Student: The target is a RelE/ParE family toxin from a type II toxin-antitoxin system of Bacillota, and the binder is a nanobody.

The target sequence is: MNNSYNISLTKKAEKFIKKQNRDTQKRIIKAIIELPEGDVKKLKGMDEIYRLRVGDFRVLFEKNDKELMIIIVEIGNRGQIYK

The starting design is: EVQLVESGGGLVQAGGSLRLSCVASGIDIGLRMMAWYRQPPGNERDWVATIGGGLIRYADSVKGRFTVSRDNAKNTLYLQMNSLEPEDTATYYCWDVLLEIWGQGTLVTVSS

Modelled complex:
């Protein structure tokens, strides 16, 4: 089912995306826009918190089905942690 | 590379207390959503507690007895465990929620 969720980003998530090169920004944004579809896993014990995988990137988001809201909480890249 | 190293496990009598530590490197633990999980012998890993992103949450089985906290200056996550029961016996792991990275674990054994 193609639900129209309102998607917002925290300042932290937005800042992360802006630091990426243009192609990476487009790839992450495209995957976010398609939420809740994609490589999504609900995180055990954290009500309404999910992880979206985009290549080496991980996107944590909160999904509220009653309000049809998605909040992008945090984004990270396993390969960039060493820097 | 990111590393999480748990310590503080051991043998304790029922009713006792332990504090577990998880020292992180390669990440800033104060900026991360972190969690504690535990794996009882012969069972699946179960969620225990989460801290970060402006929230602190506990599994019902530990609420009121366990407290998660962190010391950002030491880049260390803590789990204070009080009023321990034999059912708390498990290997305890810290976990970076975003990166899905585990530590090696620290064994807690609670005797009756």
């Amino acid at each position: 089912m193609n639900n129209s969720y309102n998607i917002s980003l925290t300042k932290k998530a937005e800042k992360f995306i802006k630091k990426q090169n243009r192609d990476t920004q487009k790839r992450i944004i495209k995957a976010i826009i398609e939420l809740p579809e994609g490589d999504v896993k609900k995180l055990k014990g954290m009500d309404e918190i999910y992880r979206l995988r985009v290549g080496d990137f991980r996107v944590l988001f909160e999904k509220n089905d009653k309000e049809l809201m998605i909040i992008i909480v945090e984004i990270g890249n396993r390969g960039q942690i060493y820097k | 590379e990111v590393q999480l190293v748990e310590s503080g496990g051991g043998l304790v009598q029922a009713g006792g207390s332990l504090r577990l530590s998880c020292v992180a490197s390669g990440i800033d633990i104060g900026l991360r959503m972190m969690a504690w999980y535990r794996q009882p012998p012969g069972n699946e890993r179960d969620w225990v507690a989460t801290i970060g992103g402006g929230l602190i949450r506990y599994a019902d089985s530990v609420k009121g007895r366990f407290t998660v906290s962190r010391d950002n200056a030491k880049n260390t996550l803590y789990l204070q465990m009080n009023s321990l029961e034999p059912e708390d016996t498990a290997t305890y792991y810290c976990w970076d929620v975003l990166l899905e990275i585990w530590g090696q674990g620290t064994l807690v054994t609670v005797s009756s």

How does it sit on the toxin?

Tutor: The structures and binding changes here are computational predictions, not observations. Numbering is sequential along each chain, with no antibody scheme.

CDR3 supplies much of the interface. Its V97 rests on target M46 and L60, L98 lies against target R58, L60 and E74 through G76, and L99 meets target R78 and I81. Binder E100 forms salt bridges with target K41 and R51. In CDR1, R32 pairs with target E74 and M33 touches target L60, while the framework meets the target's K44–G45 loop. This design is our first reference, and any design that improves on the reference replaces it.

Student: What do T50G and L98F do?

Tutor: The design is predicted to bind worse, so the reference stays. Binder T50 touches target M46 in the reference, and glycine has no side chain to do that. Phenylalanine may also crowd the site that L98 fills. With no reliable pose for this design, both explanations are guesses.

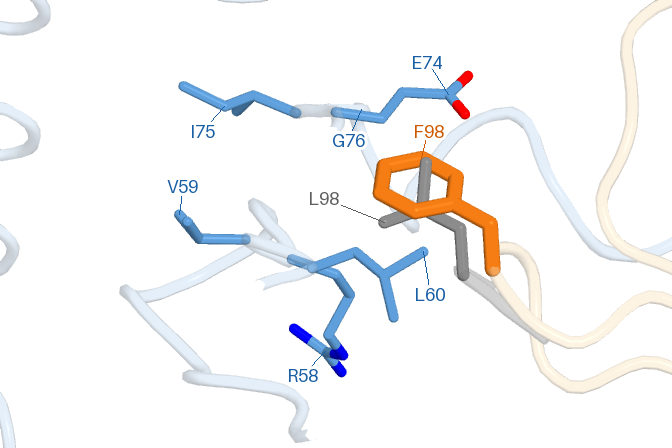
L98F, with the old side chain in gray, the new one in orange, and target residues including R58, L60 and E74 in blue. The close-ups each come from a single predicted structure, whose polar contacts are dashed; a bond that most other predictions lack is treated as absent in the text.

Student: What about L31D, M33F and L55I?

Tutor: Predicted binding is stronger, and this becomes the reference. Binder position 31 trades a backbone hydrogen bond to target K12 for a salt bridge with it. F33 keeps the contact with target L60 and adds target M46, which I55 also reaches where L55 has no steady partner. Charge pairing and hydrophobic cover for the methionine plausibly outweigh the losses, which include binder Y37's hydrogen bond to target K44. No single edit can take the credit.

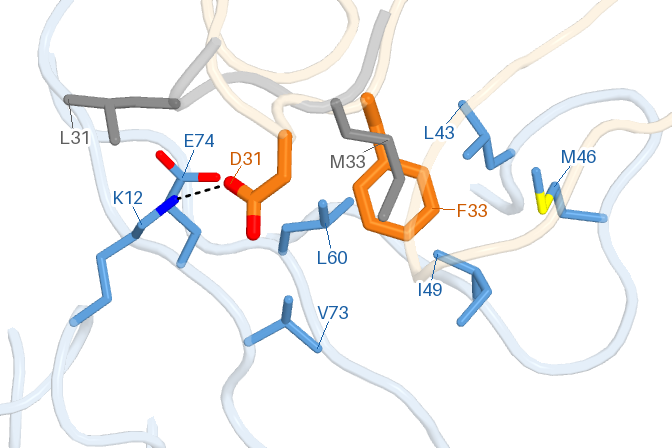
M33F and L31D with target residues including K12, M46 and L60.

Student: How does E100P fare?

Tutor: It is predicted to destabilize the complex greatly and is dropped. In the reference, binder E100 pairs with target R51, R53 and R58. Proline offers these arginines no charge and restricts the backbone, which may be why no dependable pose emerges.

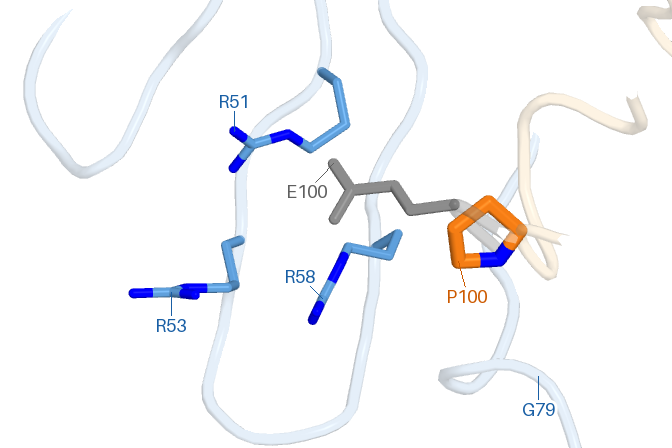
E100P beside target R51, R53 and R58.

Student: And G30S, F33L and V97P together?

Tutor: Predicted binding is about the same, so the reference stands. The pose shifts, with S30 grazing target K12 and P97 touching target L60 instead of L43. L33 retains target M46 and L60 and adds a backbone hydrogen bond to target E74. Binder D31 loses its salt bridge, while binder E44 gains one with target K44, so gains and losses may cancel.

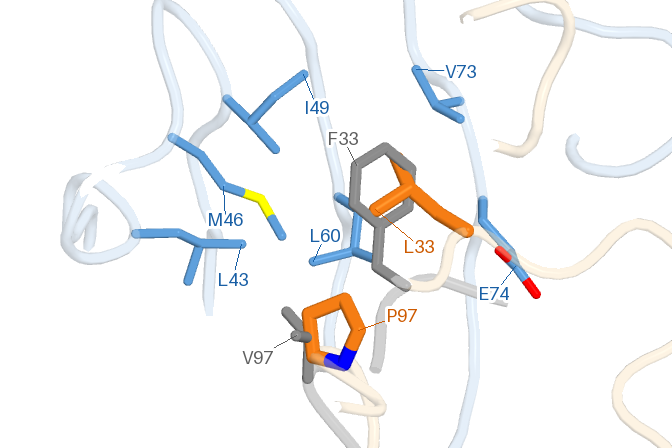
F33L and V97P near target L43, M46, L60 and E74.

Student: What happens with D31S, G52I and L98M?

Tutor: Predicted binding is weaker, and none is kept. Serine gives up the charge that pairs with target K12, isoleucine adds bulk where G52 just brushes target M46, and methionine replaces a well-packed leucine with a more flexible chain. Any of these could hurt, but the design cannot be placed with confidence.

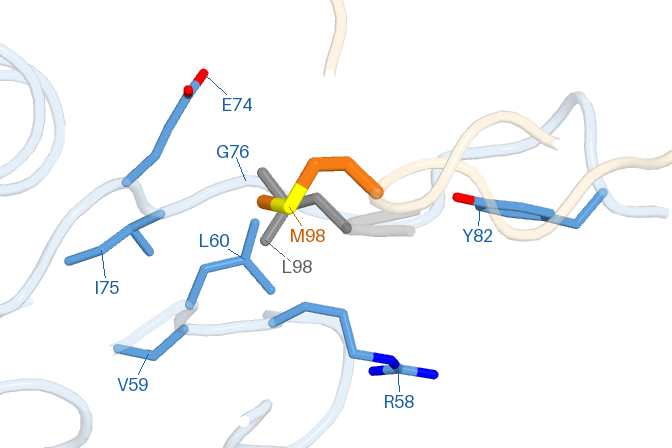
L98M against target R58, L60 and E74 through G76.

Student: What does G53P do alone?

Tutor: It is predicted to stabilize the complex and joins the reference. Neither glycine nor proline here contacts the target steadily. Elsewhere, binder E1 and V2 gain backbone hydrogen bonds with target K83 and I81, and binder R57 meets target G45, although F33 leaves target L60. Proline may stiffen CDR2 helpfully, but local contacts do not explain the gain.

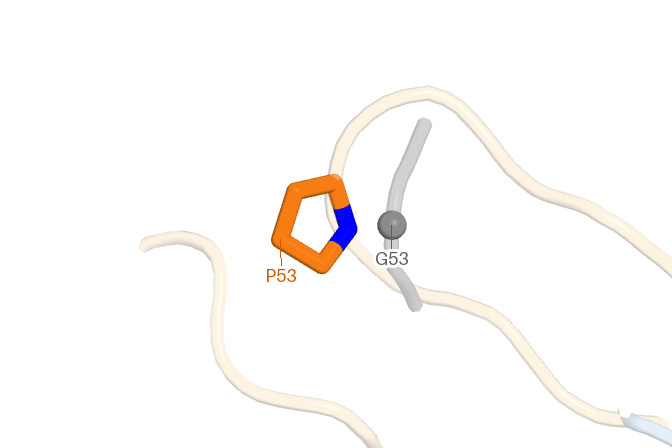
G53P, with no target residue close enough to be drawn.

Student: How about L98I?

Tutor: That design is predicted to bind far worse, so leucine stays. L98 fits against target R58, L60 and E74 through G76, whereas the isoleucine design has no trustworthy pose. The two residues have the same size but branch differently, suggesting that this site is sensitive to shape.

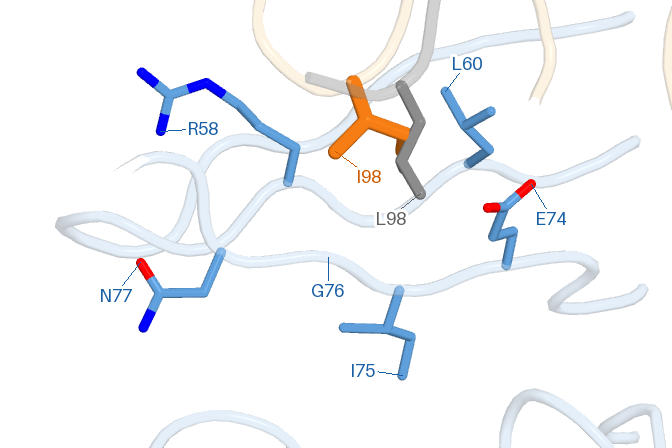
L98I beside target R58, L60 and E74 through N77.

Student: What comes of I55W with L99S?

Tutor: Predicted binding is much weaker, and both are discarded. Where I55 skims target M46, W55 contacts target I49 and hydrogen-bonds to target E62. But L99's packing on target G76 and backbone hydrogen bond to target R78 give way to glancing contacts from serine. The pose shifts, and the binder's N-terminal hydrogen bonds disappear. Tryptophan's new contacts apparently cannot compensate, though either edit could cause the shift.

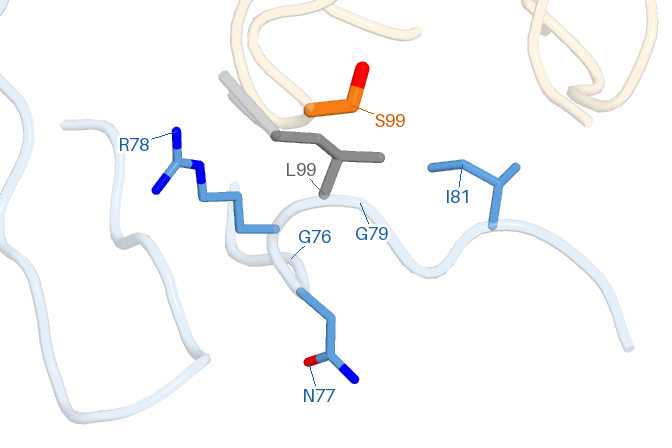
L99S with target G76, R78, G79 and I81.

Student: And T50P?

Tutor: It is predicted to destabilize the complex substantially, so threonine stays. Proline keeps the contact with target M46 and adds target G45, and binder F33 gains hydrophobic partners. However, binder E1 and V2 lose their hold on target K83 and I81. Proline may distort its strand enough to tilt the binder, so that a local gain has a distant cost.

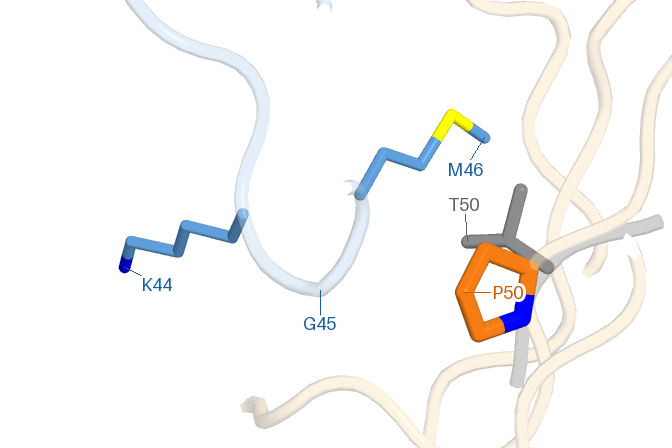
T50P next to target K44, G45 and M46.

Student: What about D31Q, F33Y and L98Y?

Tutor: This design is predicted to bind much worse and is set aside. It has no reliable pose, so we can only reason from the reference. Glutamine removes the charge facing target K12, Y33 adds a hydroxyl near target M46, and Y98 puts a large ring where leucine fits. Their effects cannot be separated.

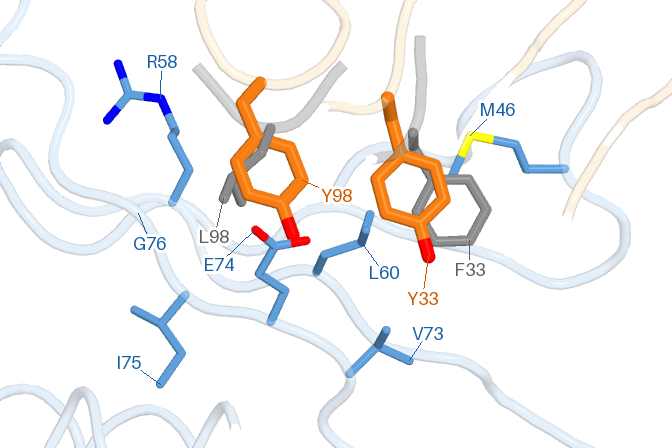
L98Y and F33Y among target M46, R58, L60 and E74.

Student: What does F33L do by itself?

Tutor: Predicted binding is weaker, so F33 remains. Leucine exchanges phenylalanine's contact with target M46 for target L60 and a backbone hydrogen bond to target E74. The binder shifts, bringing its Y37 and W47 onto target M46 but losing its N-terminal contacts. The larger ring may help maintain this reference's orientation, although the earlier design containing F33L shows no net cost.

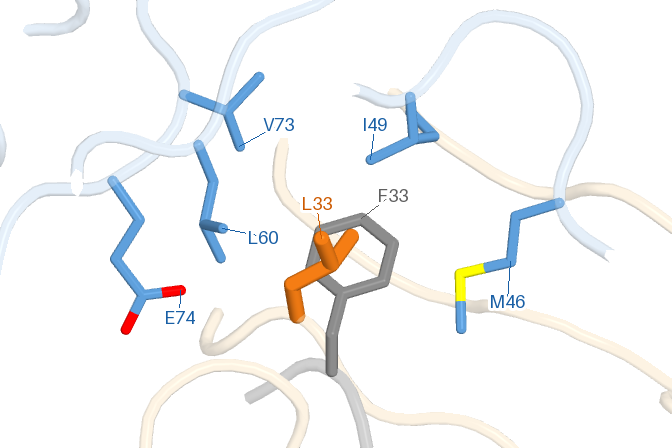
F33L near target M46, L60 and E74.

Student: How do E100S and I101L turn out?

Tutor: They are predicted to destabilize the complex severely, and neither is kept. In the reference, E100 pairs with the target's arginine cluster and makes a backbone hydrogen bond to target R78, while I101 touches target I81. The new pose is uncertain. Lost charge would explain both this and E100P, though I101L may contribute.

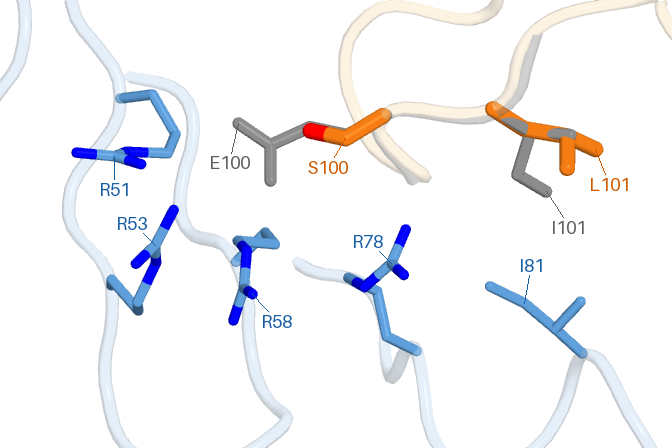
E100S and I101L, laid onto the earlier design's pose, with target R51, R53, R58, R78 and I81.

Student: What about R57K?

Tutor: The design is predicted to bind better and becomes the reference. Arginine lies against target G45, whereas lysine lies against target M46, and binder F33 regains target L60. The charge is unchanged, so the benefit may come from the slimmer side chain fitting beside the methionine.

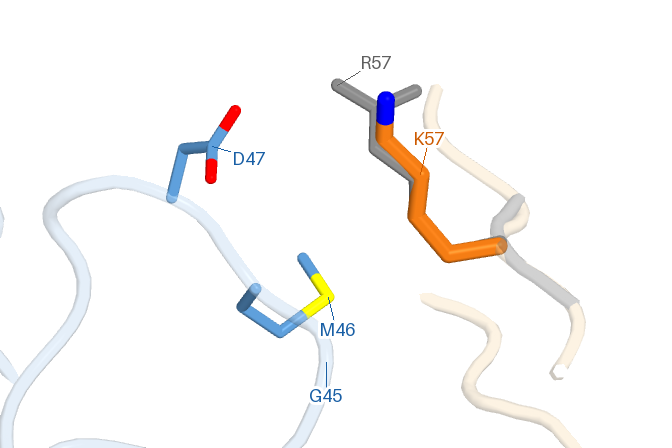
R57K beside target G45, M46 and D47.

Student: And L98V with I101W?

Tutor: Predicted binding is stronger, and both enter the reference. V98 keeps leucine's partners and also touches target L60. W101 extends from target I81 to Y82, as suits a broad aromatic ring. Binder F33 gains target V73 and a backbone hydrogen bond to target E74. The pair's improved packing seems to outweigh two costs: E100 loses its salt bridge to target R53, and binder D96 comes near the like-charged target E74.

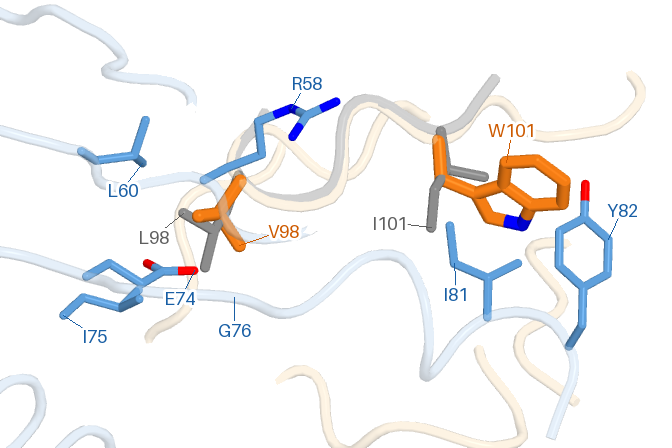
L98V and I101W with target R58, L60, E74, I81 and Y82.

Student: What do D28T, V97P and V98I do?

Tutor: They are predicted to destabilize the complex greatly, leaving the reference unchanged. Binder position 28 has no steady contact either way, and P97 keeps valine's partners, target L43 and L60. I98 loses target I75, and the binder's N-terminal contacts go too, although its Y37 regains a hydrogen bond to target K44. Isoleucine may again fit poorly, but this design does not isolate it.

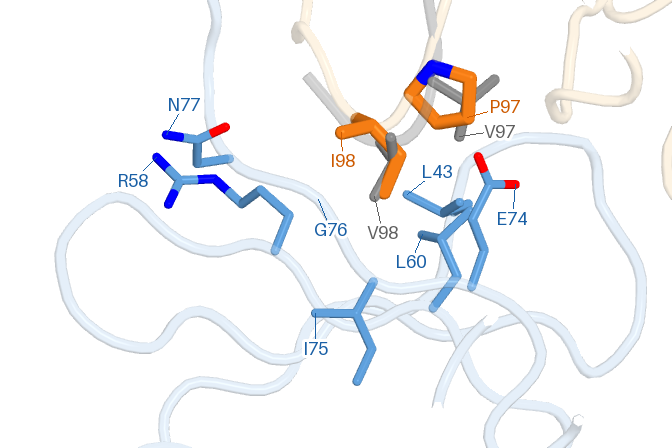
V98I and V97P against target L43, R58, L60 and I75.

Student: What about just D28T and V98I?

Tutor: Predicted binding is again far weaker, and the reference holds. The pose shifts, I98 loses target R58 and I75, and the N-terminal contacts vanish, so the damage does not require V97P. D28T is not ruled out, but it makes no steady contact, and the earlier L98I result points toward isoleucine.

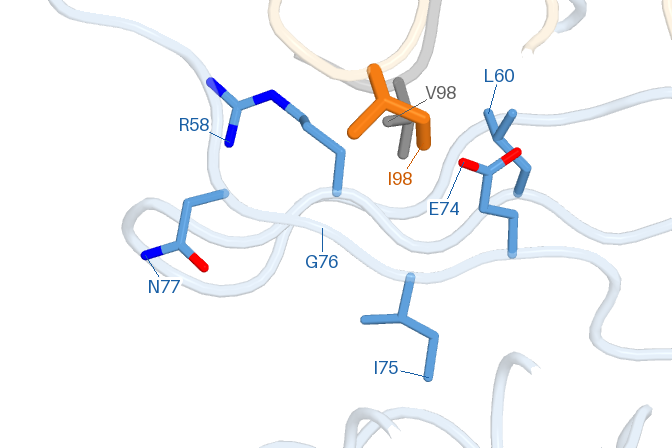
V98I with target R58, L60 and E74 through N77.

Student: Which design is best overall?

Tutor: The one carrying L31D, M33F, G53P, L55I, R57K, L98V and I101W. It is predicted to bind far better than the start, with a confidently modelled interface.

Its sequence is: EVQLVESGGGLVQAGGSLRLSCVASGIDIGDRFMAWYRQPPGNERDWVATIGPGIIKYADSVKGRFTVSRDNAKNTLYLQMNSLEPEDTATYYCWDVVLEWWGQGTLVTVSS

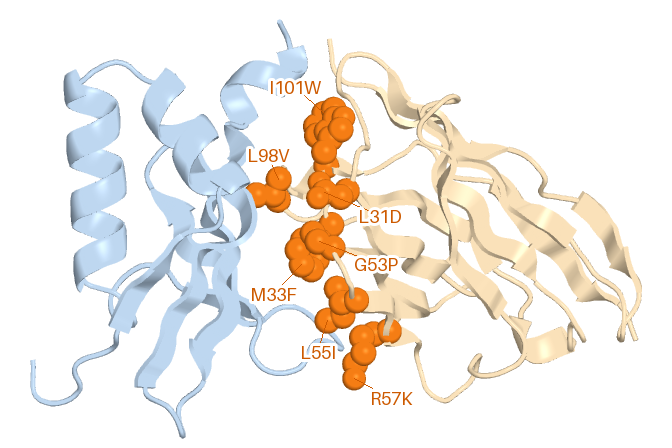
The whole final complex, with the target in pale blue, the binder in pale orange, and side chains that differ from the start as orange spheres.

Student: So what does this target want from a binder?

Tutor: The predictions favor a CDR3 that combines close hydrophobic fit with a negative charge. That means valine at 98 against target R58, L60 and E74 through G76, leucine at 99 and tryptophan at 101 around target I81, and glutamate at 100 facing target R51 and R58.

Around that core, they favor binder D31 and R32 opposite target K12 and E74, and phenylalanine at 33 on target I49, L60 and V73. Binder T50, I55 and K57 surround target M46, with proline at 53 away from the interface. The binder's N-terminal backbone bonds to target I81 and K83 look worth preserving, since several designs with weaker predicted binding lose them.

The predictions argue against removing the charge at binder position 100, putting proline at 50, or putting isoleucine at 98. Aromatics or methionine at 98, serine at 99 and tryptophan at 55 also look unfavorable, though each appears only alongside other edits.